# Designing a nanobody against ribosomal protein bS6

An acidic glutamate sits in a loop at one edge of this site, with a strand and a helix nearby. The target is small ribosomal subunit protein bS6 from unclassified Candidatus Melainabacteria, and the binder is a nanobody. All structures and binding outcomes here are computer predictions rather than measurements.

Target: MQKAPVKNLYEALIIIKPNLSDDDIEKNISQVESAIKNYGGNIVRIEEPVRRKFTHKIKSFKEGYYISFLFNAPPESPNTLKRTLIISDDVLRHVVLRREN

Starting nanobody: QVQLVESGGGSVQAGGSLRLSCAASGTIKFVKQMGWFRQAPGKEREGVAALNTKDGSTYYADSVKGRFTVSLDNAKNTVYLQMNSLKPEDTALYYCAAGFVFSGVNINPDTYEYWGQGTQVTVSA

A model of the two together, with the target as the first chain:
């Protein structure tokens, strides 16, 4: 009998460009959600997108939308998700962290 | 920041009807699911009904299917719970909740970031 794959709890924080329309912001969120699901994860929660000013500019922008994704996924998923985020034109910065329990 | 205000609770005899309202305000443009939960004294909070505001899909707990209907008025940013054929077992504090999940509909309270303070529904035999 096979045991279920091990899944860990992760948080992905992404920062996207501030000059996007509301529709484009939603598309970015949906793309990250779909990527997490395609890599074998399941979303626990997506927190409210928040526009914040940076202490220092990121890629010439003074602010961006911060969006946090809490999800369960197999251990290999964070690296695959990071690769997807690195090539996105709209994502200014990302961090993927493992959460305890 | 999202604020949720429930109204429409009250006392009703078994077999009666009530309509609950939940008015949403604040930064609501990204809210993609709205749900109704209830908690009776001494019991755990349970999901009642939920609606995905993007695609209109709904979910109902088995205990309320065919009796309760959740709906959304986008112009008023208000979600409703029409409760028909009420039973004493429906007596509870009813909560409205909002979340930002963009696919499907989910009744798991962990997926909801914002919560109202609740409105009491009391159904007498």
């Amino acid at each position: 009998m096979q045991k279920a794959p091990v899944k860990n709890l992760y948080e992905a924080l992404i920062i996207i460009k501030p000059n996007l329309s509301d529709d484009d912001i939603e598309k970015n969120i949906s793309q990250v959600e779909s990527a997490i699901k395609n890599y074998g994860g399941n979303i626990v929660r997506i927190e409210e997108p928040v526009r914040r000013k940076f202490t220092h500019k990121i890629k010439s922008f003074k602010e961006g939308y911060y969006i946090s994704f809490l999800f369960n996924a197999p251990p290999e998923s964070p690296n695959t998700l990071k690769r997807t985020l690195i090539i996105s034109d709209d994502v200014l910065r990302h961090v993927v962290l493992r959460r305890e329990n | 920041q999202v604020q949720l205000v429930e109204s429409g609770g009250g006392s009703v005899q078994a077999g009666g009807s009530l309509r609950l309202s939940c008015a949403a305000s604040g930064t609501i443009k990204f809210v993609k699911q709205m749900g109704w939960f209830r908690q009776a004294p001494g019991k755990e909070r349970e999901g009642v009904a939920a609606l995905n505001t993007k695609d209109g899909s709904t979910y109902y707990a088995d205990s309320v299917k065919g009796r309760f209907t959740v709906s959304l008025d986008n112009a008023k940013n208000t979600v409703y719970l029409q409760m028909n054929s009420l039973k004493p077992e429906d007596t509870a504090l009813y909560y409205c909740a909002a979340g930002f999940v963009f696919s499907g509909v989910n009744i798991n309270p962990d997926t909801y970031e914002y919560w109202g303070q609740g409105t009491q529904v009391t159904v007498s035999a």

Numbering is sequential along each chain, without antibody conventions. Mutations always belong to the binder, and the residues they contact belong to the target. Each trial modifies the parent, the best design so far.

## The loops around target E48

Trial 1. Binder F30 lies against I25, E26 and P49, F102 against I29, and E113 against E47 while bonding to E48's backbone; D110 grazes V44 and R45. Should F30Y, F102H, D110A and E113Y go into affinity maturation?

Result: No; predicted binding is far worse, with no reliable pose. Making two hydrophobic contacts more polar may hurt, but no single mutation can be blamed.

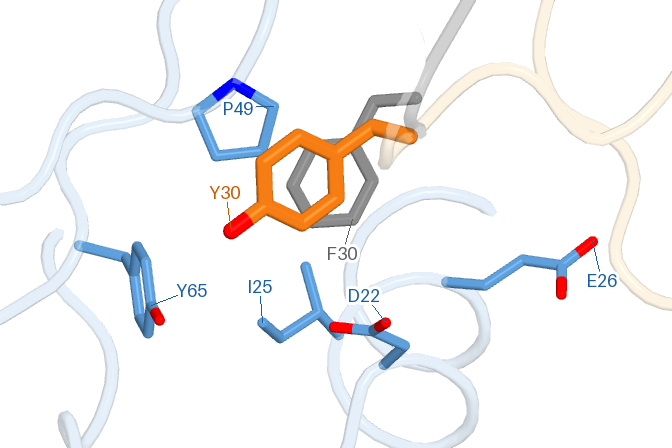
F30Y near target I25, E26 and P49, with the old side chain gray, the new one orange and target residues blue. Throughout, dashed lines are the polar contacts of just the one model drawn; only those that persist from model to model count as bonds in the text.

Trial 2. Binder K29 and K32 form salt bridges with D22 and E26, F102 touches I29, and E113 sits near the like-charged E48. Is predicted binding worse or better with K29R, K32R, F102A and E113N?

Result: Neither; it is about unchanged, and the parent stays. The arginines keep both bridges, A102's backbone bonds to E33, and N113 bonds to E47 and I46's backbone. Binder S103 loses its hydrogen bonds to E33 and K37, perhaps offsetting any gain.

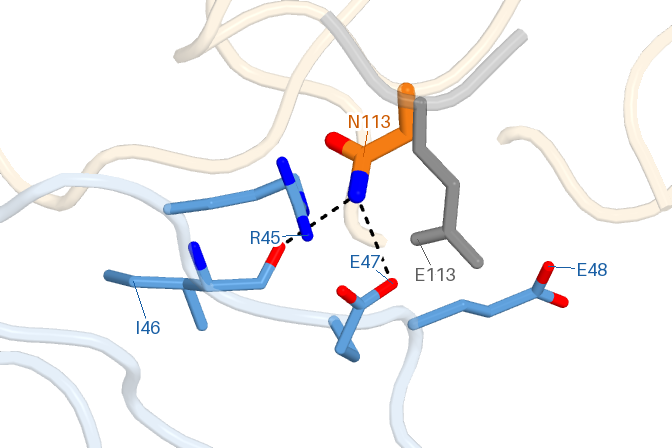
E113N beside target R45, I46, E47 and E48.

Trial 3. Binder F100 covers I46 through P49, Y114 hydrogen-bonds to E48, and F30 and F102 touch I25 and I29. Which way do F30D, F100G, F102S and Y114F shift predicted affinity?

Result: Sharply downward, and no convincing complex forms. Three aromatic rings and a hydroxyl disappear together, probably stripping away too much contact.

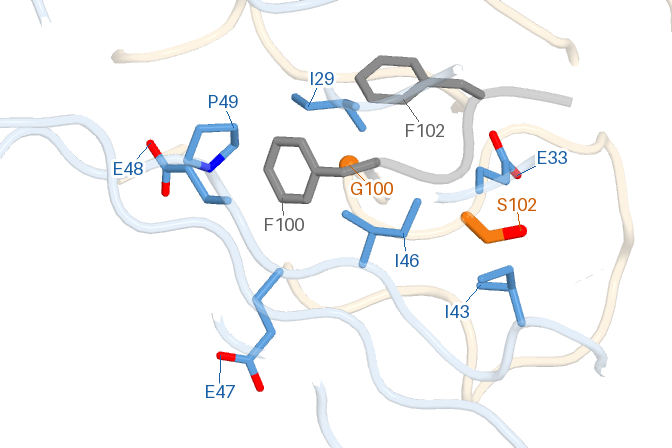
F102S and F100G, overlaid on the parent's pose near target I29, E33 and I46 through P49.

Trial 4. The same four aromatics contact I25, I29 and the stretch around E48. Are F30Y, F100P, F102L and Y114S worth carrying forward?

Result: No; they seem to undermine modelled binding severely, leaving the pose uncertain. Proline may distort CDR3, and serine is probably too short to reach E48.

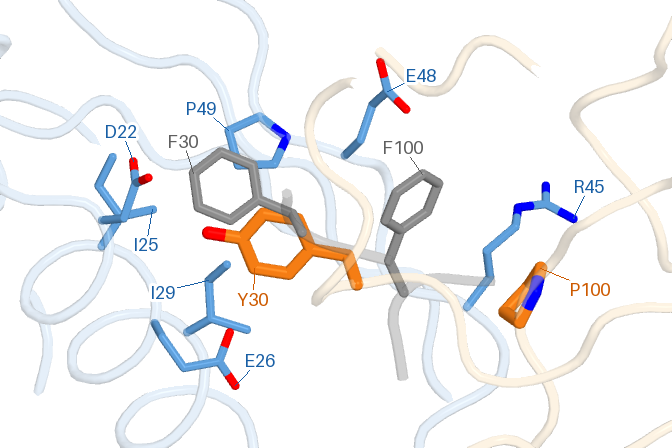
F30Y and F100P near target I25, E26, E48 and P49.

## CDR3 between helix and strand

Trial 5. Binder T27 bonds to E48, F100 covers I46 through P49, V101 brushes E33 and I46, and F102 touches I29. Do T27S, F100Y, V101W and F102R make predicted binding worse or better?

Result: Neither, so the parent remains. Y100 keeps its packing and bonds to E26, W101 meets R45, and R102 forms salt bridges with E26 and E33. However, binder residues 1 and 27 release E48, and S103 releases E33 and K37. The gains and losses may cancel.

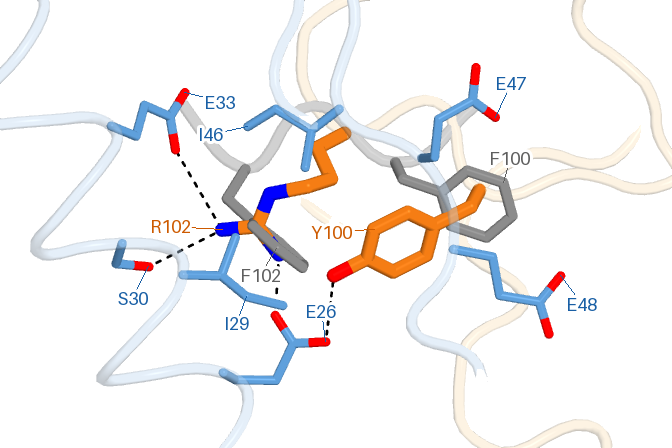
F100Y and F102R among target E26, I29, E33 and I46.

Trial 6. Binder F100 rests on I46 through P49, and S103 bonds to E33 and K37. How do F100Y and S103D shift expected affinity?

Result: Steeply downward, without a credible pose. Since Y100 is tolerated in trial 5, suspicion falls on the aspartate, which may repel target E33.

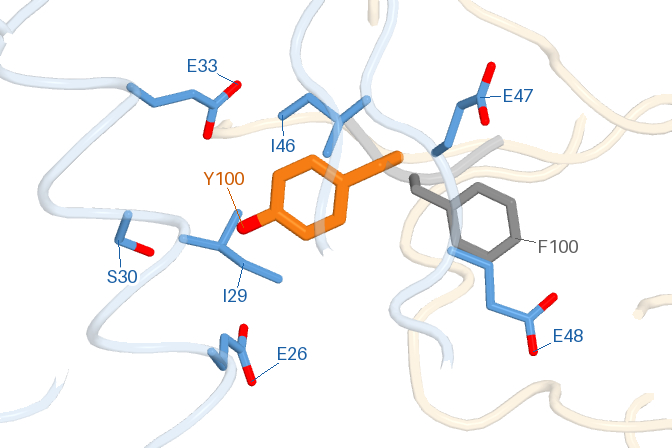
F100Y near target E26, I29 and I46 through E48.

Trial 7. Binder F100 and F102 touch I46 and I29, S103 bonds to E33 and K37, and D110 skims V44. Should F100I, F102Y, S103L and D110Q advance?

Result: No; predicted binding falls greatly, and placement is unreliable. Plausibly, isoleucine cannot replace a flat ring, and leucine suits the charged helix face poorly.

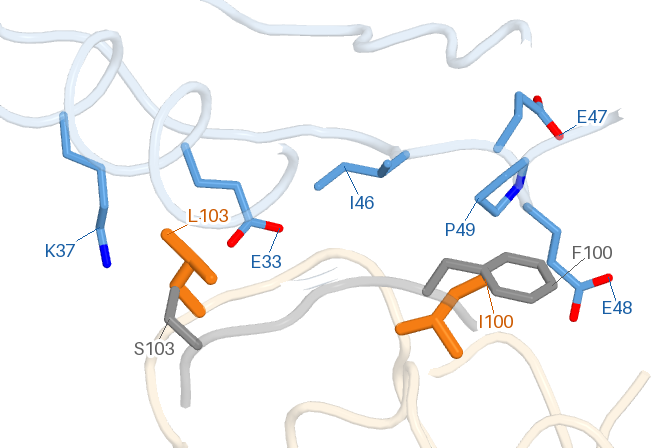
F100I and S103L near target E33, K37 and I46 through P49.

Trial 8. Binder F100 and Y114 meet E48, V101 grazes E33, and F102 contacts I29. Is modelled binding worse or better with F100N, V101N, F102L and Y114D?

Result: Much worse, with no settled pose. Losing the ring at 100 and bringing an acid toward E48 are both plausible causes.

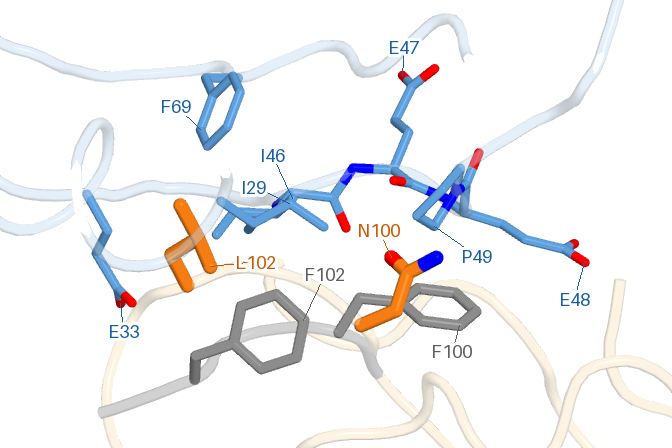
F100N and F102L, overlaid on the parent's pose near target I29 and I46 through P49.

Trial 9. Binder T27 bonds to E48, K29 pairs with D22, F100 covers I46 through P49, and T111 skims V44 and R45. Where do T27Y, K29N, F100R and T111Y send predicted affinity?

Result: Far downward, and the docking is doubtful. Even beside acidic residues, arginine may be a poor substitute for the ring, though the lost salt bridge could also matter.

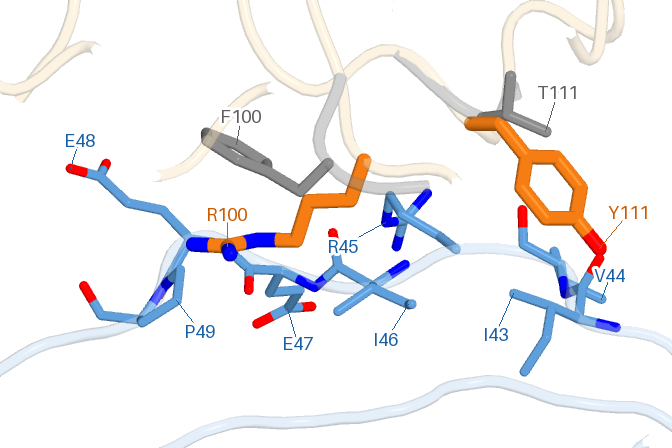
F100R and T111Y, overlaid on the parent's pose along target I43 through P49.

Trial 10. Binder V101 and D110 hardly reach the target, F102 touches I29, and E113 lies close to E48. Do V101Y, F102S, D110E and E113N belong in the maturation round?

Result: Yes; they seem to boost predicted binding, and this becomes the parent. Y101 packs against E33, K37 and I43 and hydrogen-bonds to K37. S102 bonds to S30 and E33, E110 reaches V44, and N113 bonds to E47 and I46's backbone. Hydroxyls on the polar helix and less charge repulsion near E48 may both help, but their contributions are not separated.

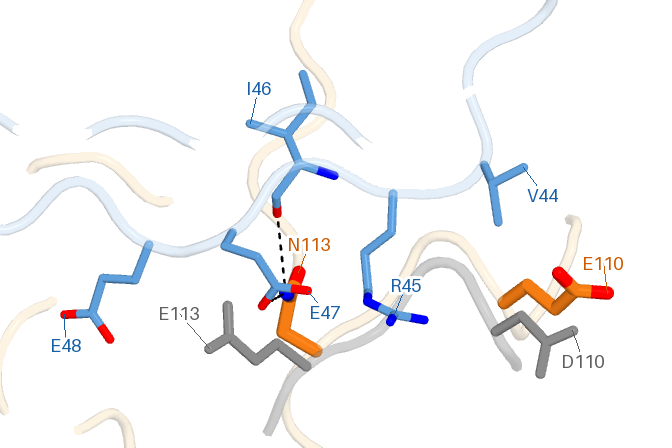
E113N and D110E along target V44 through E48.

## The charged helix face and the strand edge

Trial 11. Binder K54 pairs with E26, F100 covers I46 through P49, S103 bonds to E33 and K37, and N113 to I46 and E47. Is predicted binding worse or better with K54R, F100N, S103K and N113Y?

Result: Far worse, with no trustworthy pose. The ring at 100 is again missing, and the larger residues at 103 and 113 may disrupt close hydrogen bonds.

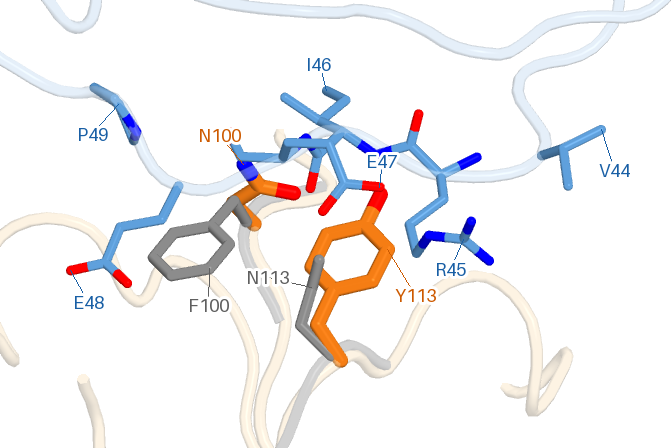
N113Y and F100N, overlaid on the parent's pose beside target V44 through P49.

Trial 12. Binder Y101 contacts E33, K37 and I43, while G104 has no lasting partner. Which way do Y101D and G104D move computed affinity?

Result: Strongly downward. D101 still touches I43 but puts negative charge beside E33, and D104 only brushes K37. The K32 bridge to E26 and an S103 bond to E33 also vanish. Repulsion and lost ring packing are likely contributors.

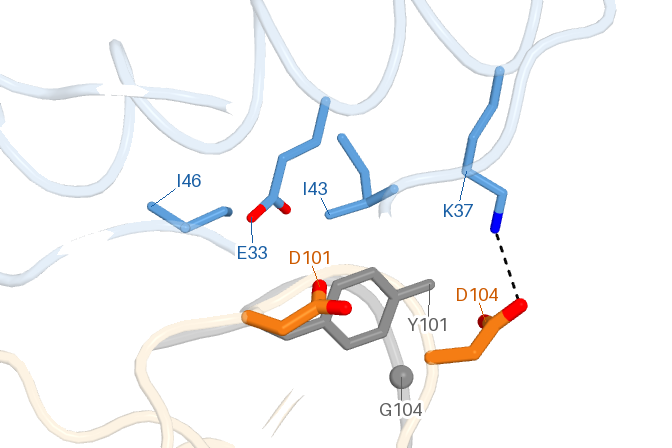
Y101D and G104D near target E33, K37, I43 and I46.

Trial 13. Binder T27 bonds to E48, and T111 grazes I43 through R45. Should T27I and T111D be adopted?

Result: No; predicted binding suffers badly, and no dependable pose emerges. Isoleucine cannot make the side-chain bond, yet trial 5 loses that bond without collapse, so added bulk or the new acid may matter.

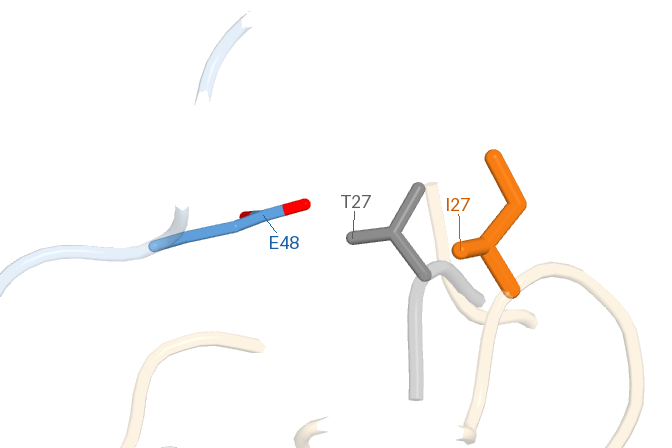
T27I beside target E48.

Trial 14. Binder Y101 spans E33, K37 and I43, while N113 touches R45 and bonds to I46 and E47. Is expected binding worse or better with Y101V and N113Q?

Result: Much worse. V101 scarcely reaches E33, Q113 only packs against E47, and binder S103 loses its bonds to E33. The tyrosine may help hold CDR3 on the helix.

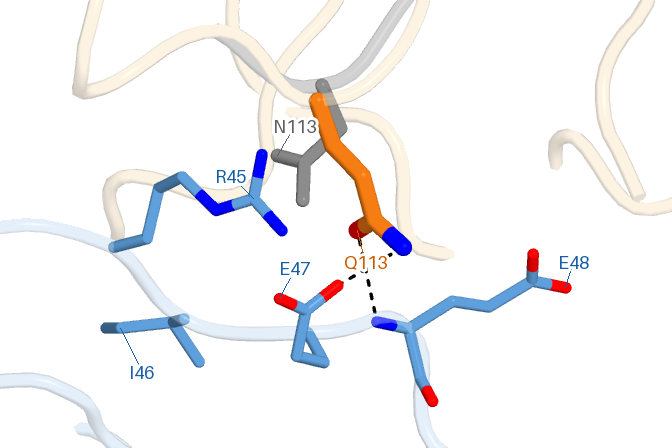
N113Q beside target R45 through E48.

## CDR1 and the target's loop

Trial 15. Binder M34 makes no steady contact, and N113 bonds to I46 and E47. In which direction do M34L and N113Q shift predicted affinity?

Result: Upward, making this the new parent. Q113 packs against E47 and bonds to E48's backbone, and binder Y114 regains packing on E48. L34 stays off the target, so any effect it has is presumably indirect. With Q113 acceptable here, Y101V is the likelier culprit in trial 14.

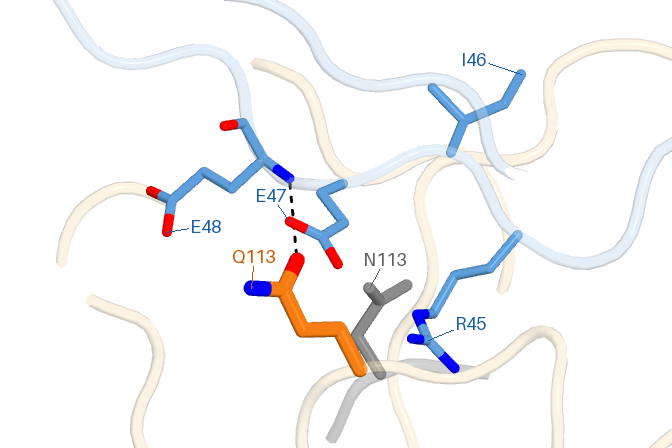
N113Q near target I46, E47 and E48.

Trial 16. Binder F30 nestles against D22, I25, E26 and P49, while T111 skims V44 and R45. Should F30W and T111I go forward?

Result: No; they seem to weaken predicted binding. Both new residues keep the same partners, so the contacts do not explain the decline.

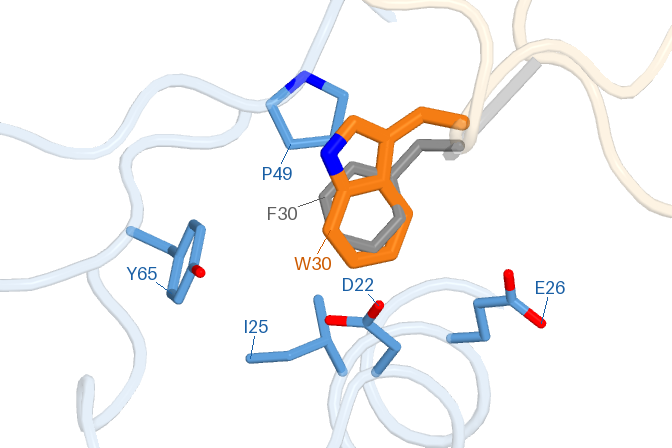
F30W among target D22, I25, E26, P49 and Y65.

Trial 17. Binder F30 touches D22, I25, E26 and P49, and F100 covers I46 through P49. Is modelled binding worse or better with F30D and F100W?

Result: Far worse, and the pose is unresolved. Aspartate may be repelled by D22 and E26, while tryptophan may be too bulky.

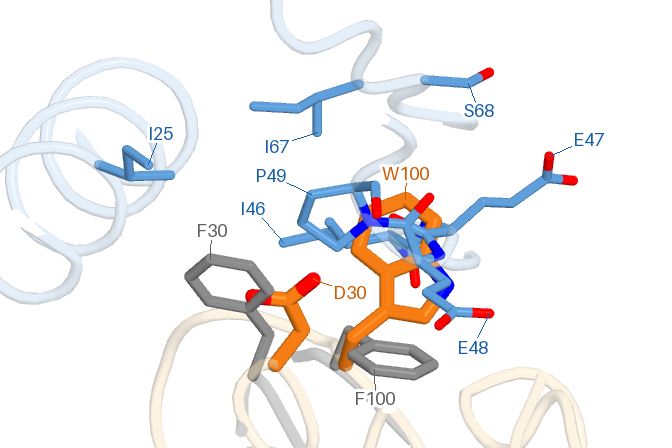
F100W and F30D, overlaid on the parent's pose near target I25 and I46 through P49.

## What this target wants

The best design comes from trial 15 and carries M34L, V101Y, F102S, D110E and E113Q. It is predicted to bind far better than the start, with moderate confidence in the interface.

Final nanobody: QVQLVESGGGSVQAGGSLRLSCAASGTIKFVKQLGWFRQAPGKEREGVAALNTKDGSTYYADSVKGRFTVSLDNAKNTVYLQMNSLKPEDTALYYCAAGFYSSGVNINPETYQYWGQGTQVTVSA

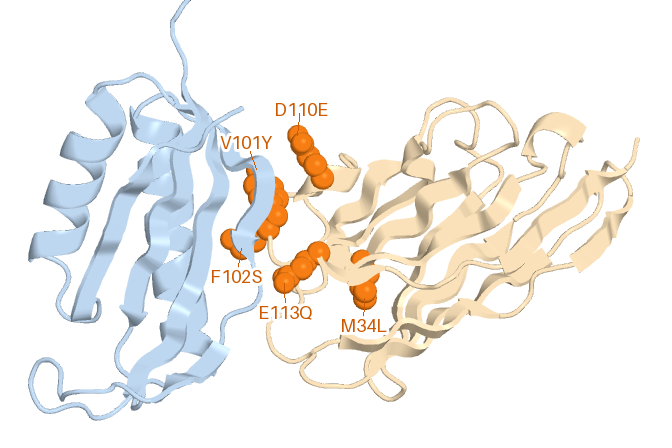
The final complex, with the target pale blue, the binder pale orange and changed side chains as orange spheres.

The predictions favor phenylalanine at binder positions 30 and 100, covering target I25 and the I46 to P49 stretch. Tyrosine at 100 is tolerated in one combination. On the helix, they favor binder Y101 against K37 and I43, small hydrogen-bonding serines at 102 and 103 facing E33, and positive charges at 29 and 32 for D22 and E26. Around target E48, they favor hydroxyls at binder 27 and 114 and a neutral amide at 113, while binder E110 reaches V44.

Designs fare poorly in the predictions when they lose the ring at 100, give up Y101, enlarge position 103, or place acids at 30, 101, 103 or 114, next to the target's own acids. Because every trial combines mutations, these preferences remain inferences.